Side-chain swaps in a minibinder against a Halomarina DUF7344 protein

The starting design is a 69-residue, three-helix minibinder that lays its first and third helices against a DUF7344 domain-containing protein from Halomarina. Every structure and effect described here is computed, and none comes from a binding experiment.

Target sequence: MTRPQPSAATVKSPTASHRAISLDDLFEVLSSEWRRRAVRALSTRSEATTAEEFVDTLHAEHGTTTDRSETRLAFHHNHLPRLAQYGIVEYDRETGLVGPGENLSEAASSLAAVAEDGSTPRVEH

Starting design: PPPSLADKQMGLFYLQLVEAGPKLSEAVAEGIRRLIRRYEHDRSRAARAFVRFLRSVLRDAEEKLAAQQ

Backbone model:
Amino acid sequence: MTRPQPSAATVKSPTASHRAISLDDLFEVLSSEWRRRAVRALSTRSEATTAEEFVDTLHAEHGTTTDRSETRLAFHHNHLPRLAQYGIVEYDRETGLVGPGENLSEAASSLAAVAEDGSTPRVEH
Amino acid sequence: PPPSLADKQMGLFYLQLVEAGPKLSEAVAEGIRRLIRRYEHDRSRAARAFVRFLRSVLRDAEEKLAAQQ
Repeated sequence: MTRPQPSAATVKSPTASHRAISLDDLFEVLSSEWRRRAVRALSTRSEATTAEEFVDTLHAEHGTTTDRSETRLAFHHNHLPRLAQYGIVEYDRETGLVGPGENLSEAASSLAAVAEDGSTPRVEH
Repeated sequence: PPPSLADKQMGLFYLQLVEAGPKLSEAVAEGIRRLIRRYEHDRSRAARAFVRFLRSVLRDAEEKLAAQQ
């Protein structure tokens, strides 16, 4: 059964100033494995945390060989600003808090959609 | 030329397949490689972003395939 939702696409006066994210914007955002991991994590745990705690949790969960301090720097200088640019996260540099942005659910849906209608997506050669 | 809508949607479809379940077919990785070859020489901003995206997804796909062996 399809869950009905009020259509945000027909709203004439949205409450937020972020524009809807385009496919090209999604490709820019999702071109990094770390940004994909971040989007998934926030969509699962929709609460604000410190950026340092958020990054440390991602680093621990993914068993990476990348140094933790290098990952923290990449998030601070690249990933969080990029996600914030597209309204996917809210990142307050003064408090160091990161939380879900207005476009998070659209970005997260591009990662998730696996065969909900009972069909397996096809790949052609 | 910039990527067609159909190819953009296929790129997202491949991402969703790579992100889904524990099993990945080699055909998905080959599909991603085909899209990369189609656009890798296009200088438009949209094509460059699309190719960067596809290469990142391909790395994840190749890692998943290797873990299945």

The binder's K8, L12, F50 and F53 gather around target F27, while its L15 rests on target R36 and L111. Salt bridges join binder K8 to target D24, binder R52 to target E28, binder E19 to target R36 and R40, and binder D60 to target R36. Binder S56 hydrogen-bonds to target S31 and R36. Each variant makes swaps in the current lead, the best binder so far, and is compared with it.

1. What does E19H+A49V+F50I do? Prediction: The combination is expected to impair binding. H19 hydrogen-bonds to target R40 but gives up both salt bridges, V49 gains contact with target F27 and E28, and I50 stays against target F27. The lost charge pairing is a plausible cause, though the swaps are not separated.

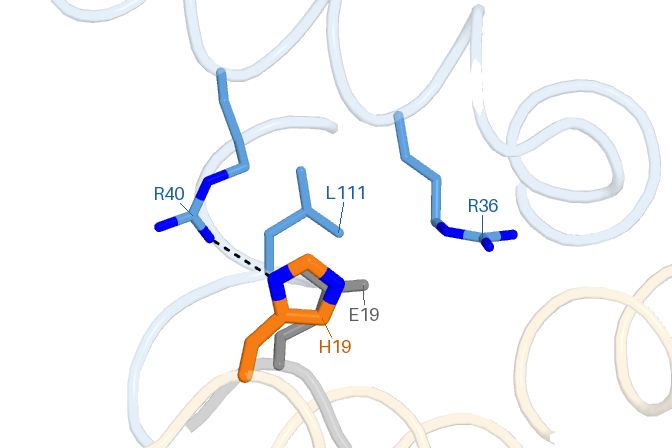
E19H beside target R36, R40 and L111, with the old side chain gray, the new one orange and target residues blue. These views use one predicted model apiece and draw its polar contacts as dashes; the description keeps to bonds found in a majority of the models.

2. How does K8Y+E19Q+A27L fare? Prediction: Modelled binding is greatly impaired. Y8 loses the salt bridge to target D24, and Q19 trades its bridges for a hydrogen bond to target R40. L27 lies away from the interface. The binder shifts and loses contacts with target S110 and L111, perhaps because helix 1 has lost its charged anchors.

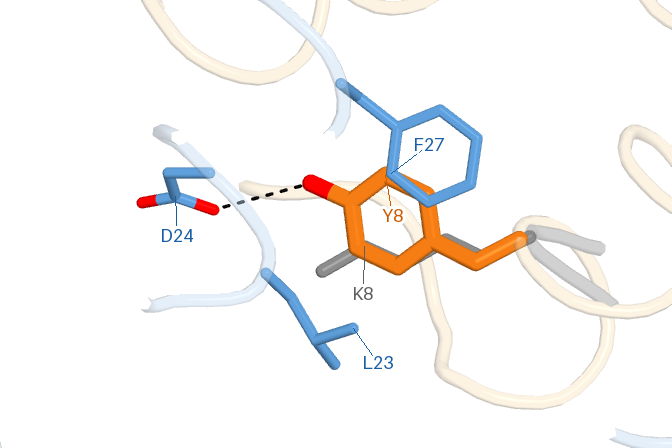
K8Y near target L23, D24 and F27, with the old binder laid onto the new pose.

3. What about Q16I+L17A+E30K? Prediction: Binding should stay about the same, so the lead stands. I16 cannot make the glutamine's hydrogen bond to the backbone of target S110, which suggests that bond is dispensable. Binder positions 17 and 30 have no lasting target contact before or after.

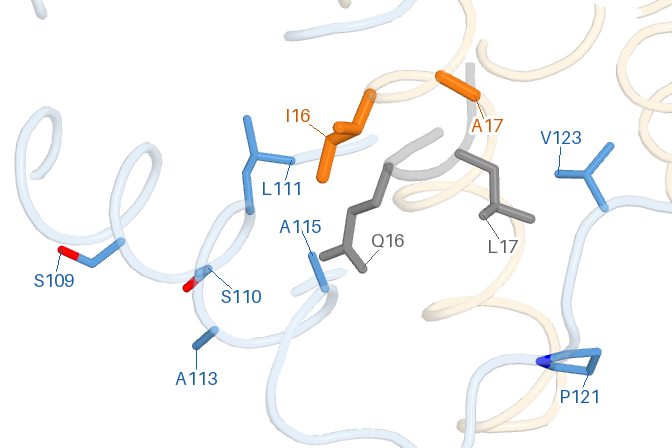
Q16I and L17A with target residues including S110, L111 and A115.

4. What follows from L17Q+E19Q+S56P? Prediction: These swaps are predicted to impair binding severely, and the binder cannot be placed reliably. Q19 lacks the charge that paired with target R36 and R40. Proline removes the serine's hydrogen-bonding groups and may distort helix 3.

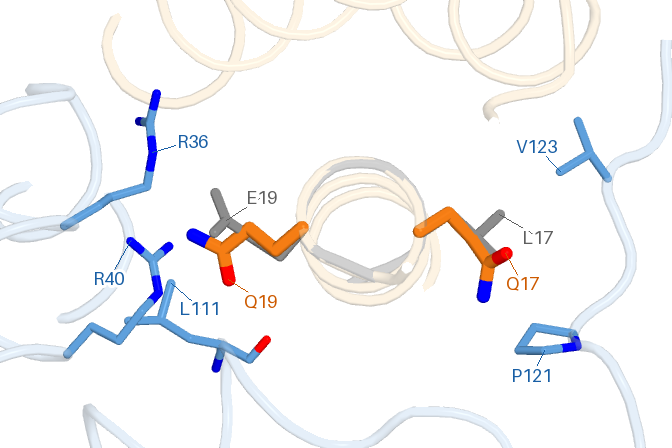
E19Q and L17Q, laid onto the earlier pose, with target R36, R40 and L111.

5. How does L12V+A46K+F50W compare? Prediction: A large loss of binding is expected, with no trustworthy pose. Binder L12 and F50 both lean on target F27 in the lead, so shrinking one and enlarging the other may spoil that fit. A contribution from A46K cannot be excluded.

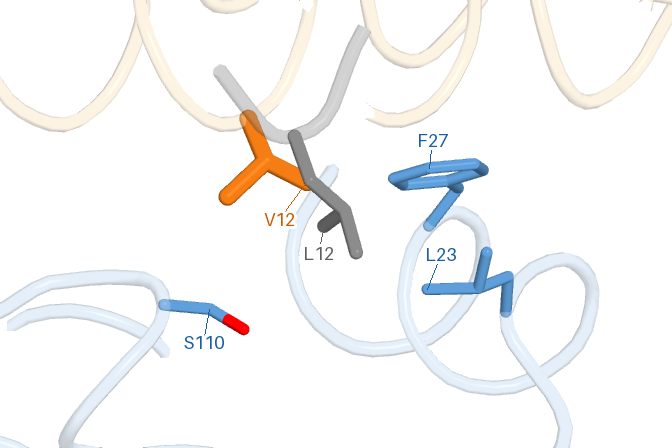
L12V with target L23, F27 and S110.

6. What does F13Y do? Prediction: This swap is predicted to improve binding, and the variant becomes the current lead. The phenylalanine had no lasting target contact, whereas the tyrosine, with its added hydroxyl, grazes target V114 and P121. Such light contact does not fully explain the gain.

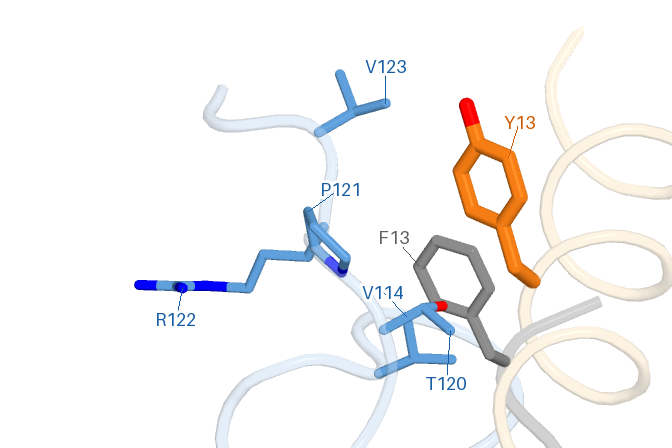
F13Y with target residues including V114 and P121.

7. What comes of S4T+R38K+S56D? Prediction: Computed binding is impaired. Binder positions 4 and 38 stay off the target. D56 forms a salt bridge with target R36, but its hydrogen bond to the target backbone moves from S31 to E33 and the binder shifts. The new charge pair may not repay the disturbed fit.

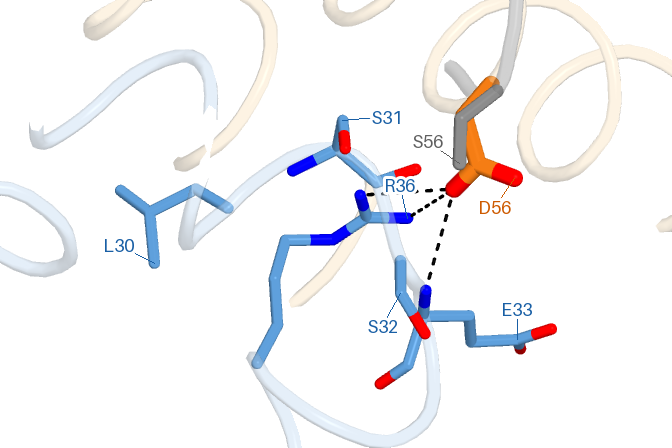
S56D with target S31, S32, E33 and R36.

8. How does E19Q+A46Y+V57E fare? Prediction: The set is expected to impair binding sharply, leaving the pose uncertain. Q19 again removes the charge facing target R36 and R40. Binder A46 and V57 only brushed target D24 and R36, respectively, and their larger replacements may fit poorly.

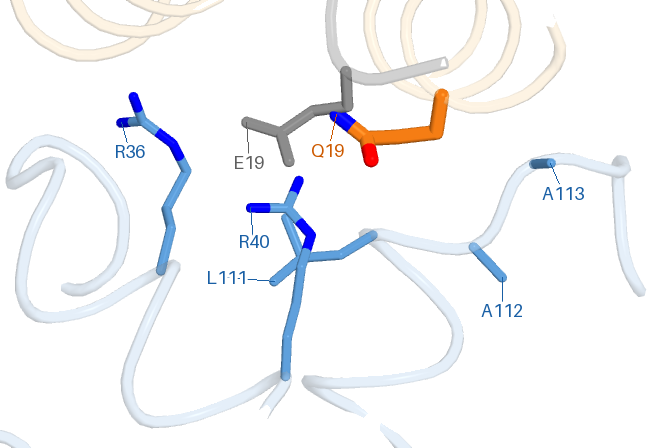
E19Q with target R36, R40 and L111.

9. What does K8Y do alone? Prediction: It greatly impairs modelled binding. Tyrosine still lies against target L23 and F27, but the salt bridge to target D24 is gone. Lysine probably suits this spot because it offers both a hydrocarbon stem for packing and a positive tip for the acid.

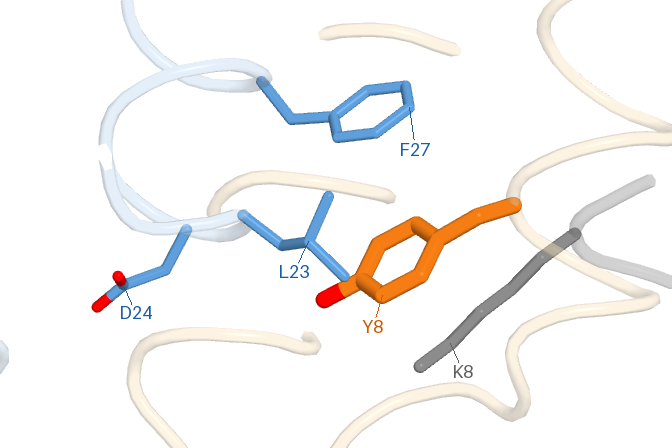
K8Y with target L23, D24 and F27.

10. What about L5R+K8A+R52M? Prediction: Binding is predicted to be much weaker. A8 and M52 forfeit the salt bridges to target D24 and E28, and R5 loses a faint contact with target L23. In the shifted pose, binder R45 pairs with target E28 instead, apparently without making up the loss.

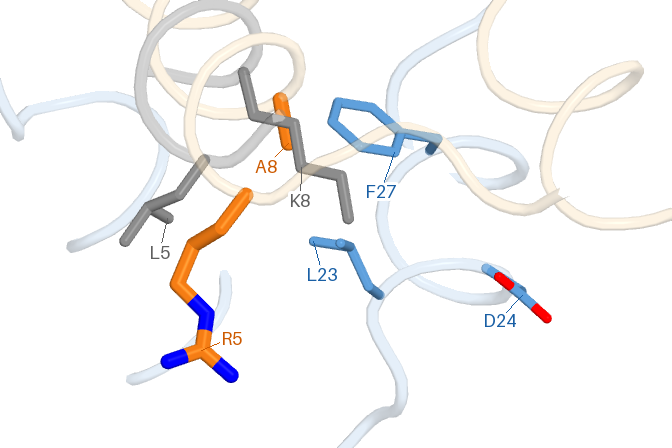
K8A and L5R with target L23, D24 and F27.

11. What follows from V28T+R38K+D60Q? Prediction: Together they improve computed binding, and all three are carried forward. D60 paired with target R36 but sat beside the negative target E33. Neutral Q60 hydrogen-bonds to that arginine and still touches the glutamate, plausibly relieving repulsion. T28 and K38 lie off the interface, but may share the credit.

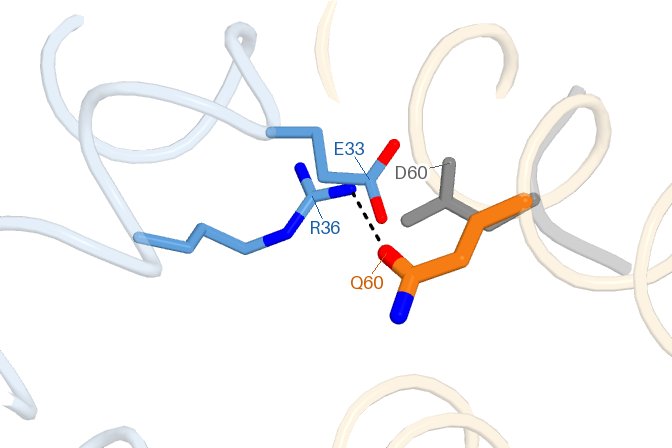
D60Q with target E33 and R36.

12. What does K23G do? Prediction: Little change in binding is expected, and the swap is not kept. This binder loop position makes no lasting target contact as either lysine or glycine.

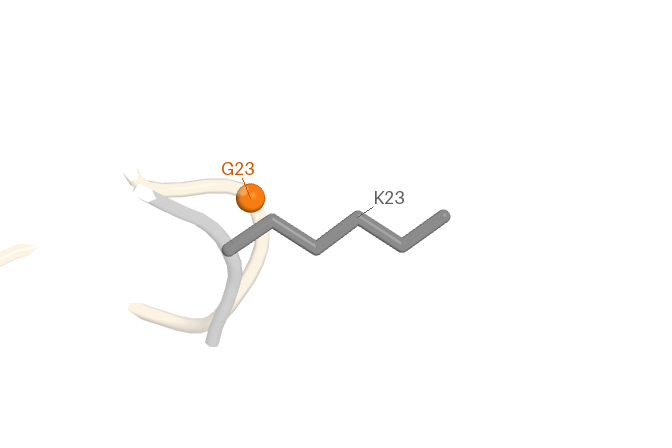
K23G, with the old binder laid onto the new pose and no target residue close enough to draw.

13. How does L5K+L15V+Q16H compare? Prediction: The trio is predicted to improve binding and gives the new current lead. V15 touches target L111 as well as R36, where the previous lead's leucine reached only the arginine. K5 leaves target L23, and H16 exchanges packing against target V114 for glancing contacts. The binder shifts, bringing its L12 against target S110 and its E19 against target R40, so better seating may explain the gain.

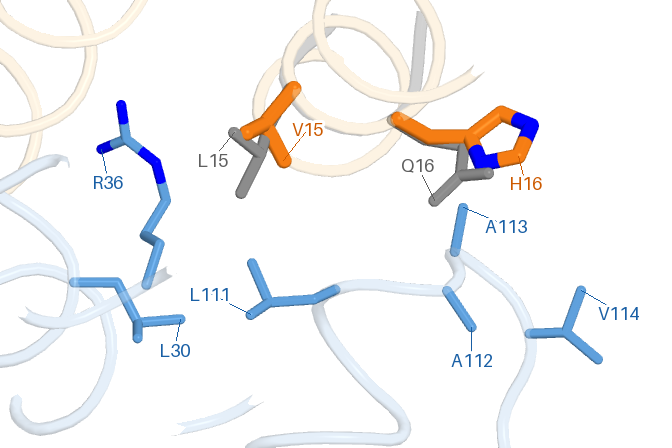
Q16H and L15V with target R36, L111, A113 and V114.

14. What comes of H16V+F53D+S56H? Prediction: Modelled binding suffers badly, and no dependable pose emerges. F53 covered target F27, L30 and S31, a largely nonpolar patch that probably suits aspartate poorly. Histidine may also crowd the spot where S56 met target S31 and R36.

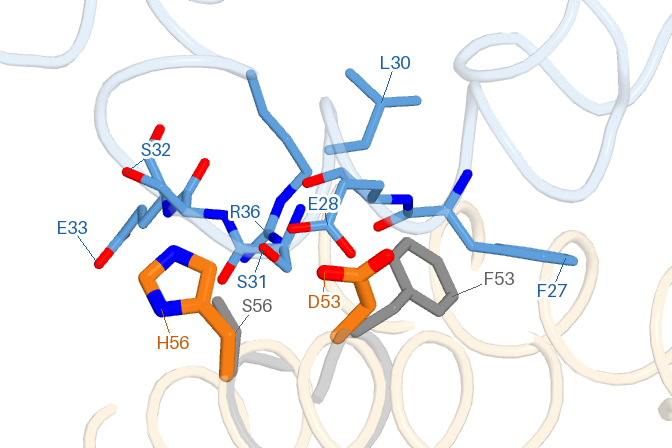
F53D and S56H, laid onto the earlier pose, with target F27, L30, S31 and R36.

15. What does E19V do? Prediction: It is expected to impair binding. Valine nestles against target R40 and L111, and its backbone hydrogen-bonds to that arginine, but the salt bridges to target R36 and R40 disappear. Binder L12, V15 and A49 also lose contacts. This isolated swap suggests that packing cannot replace the negative charge.

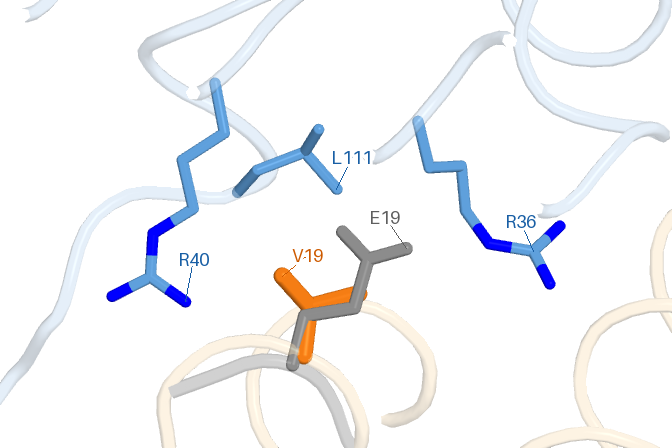
E19V near target R36, R40 and L111, with the old binder laid onto the new pose.

16. What about H16Q? Prediction: Computed binding is essentially unchanged, so histidine stays. The restored glutamine hydrogen-bonds to the backbone of target S110 and V114 and adds packing, to no evident benefit. The gain in variant 13 therefore probably owes more to its other swaps.

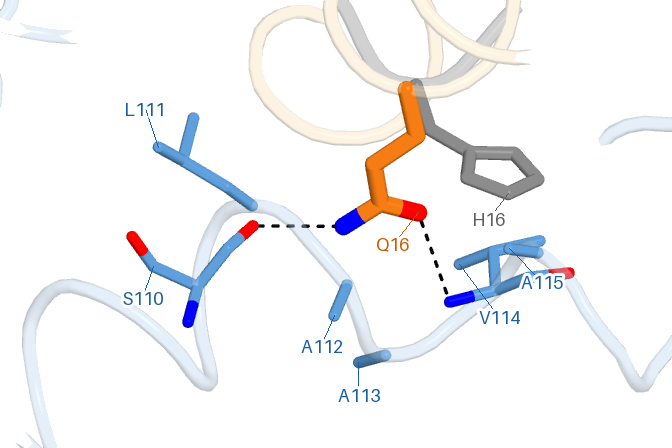
H16Q near target S110, L111 and V114, with the old binder laid onto the new pose.

17. How does E19K+S56A+V57A fare? Prediction: A severe impairment of binding is predicted, with the binder's placement unresolved. In the lead's pose, K19 would face the like charges of target R36 and R40, and A56 would lack the serine's hydrogen-bonding hydroxyl. V57A trims a marginal contact with target R36.

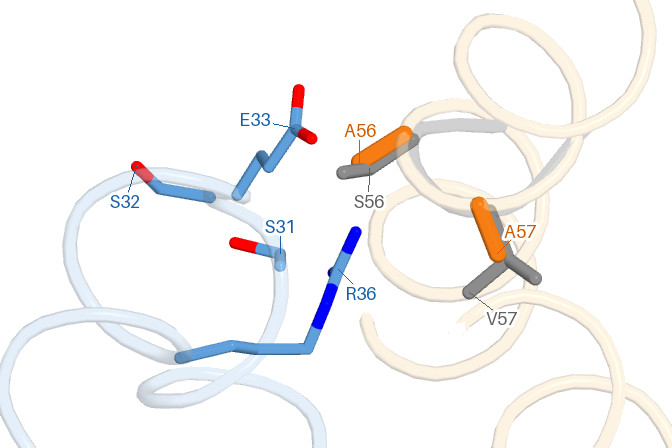
S56A and V57A, laid onto the earlier pose, with target S31, S32, E33 and R36.

18. What follows from K8W+R52E+V57A? Prediction: These swaps are expected to impair binding heavily, and no reliable pose is found. W8 cannot form the salt bridge to target D24, while E52 would turn attraction to target E28 into repulsion. Either could contribute, as could V57A.

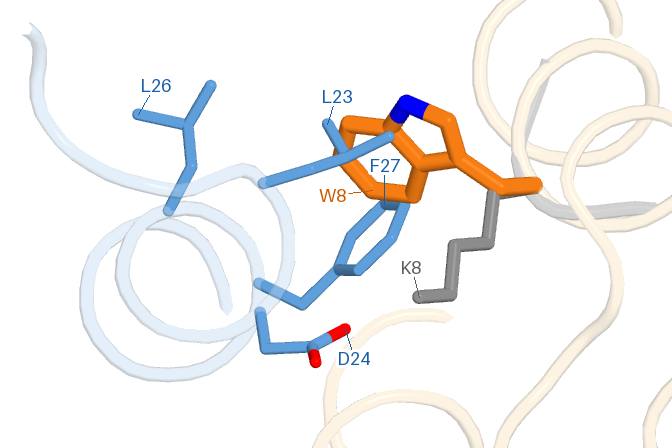
K8W, laid onto the earlier pose, with target L23, D24, L26 and F27.

The best design overall is variant 13, which carries L5K+F13Y+L15V+Q16H+V28T+R38K+D60Q relative to the start. It is predicted to bind far better than the starting design, and its interface is modelled with confidence.

Final design: PPPSKADKQMGLYYVHLVEAGPKLSEATAEGIRRLIRKYEHDRSRAARAFVRFLRSVLRQAEEKLAAQQ

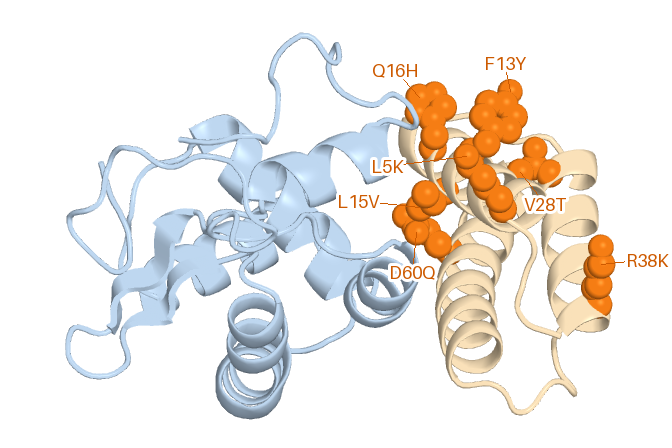
The final complex, with the target pale blue, the binder pale orange and side chains that differ from the start as orange spheres.

What does this target want from a binder? The predictions favor nonpolar packing around target F27, supplied by binder L12, F50 and F53, with complementary charges on either side. Single swaps support lysine at binder position 8, facing target D24, and glutamate at 19, facing target R36 and R40. Combined swaps suggest keeping arginine at binder position 52 for target E28 and a small hydrogen-bonding serine at 56 for target S31 and R36.

The predictions also favor tyrosine at binder position 13 and, less certainly, compact valine at 15 and neutral glutamine at 60, between target E33 and R36. Binder position 16 appears tolerant. They argue against removing or reversing the charges at binder positions 8, 19 and 52, resizing or charging the nonpolar cluster, and replacing S56, even when the replacement gains contacts.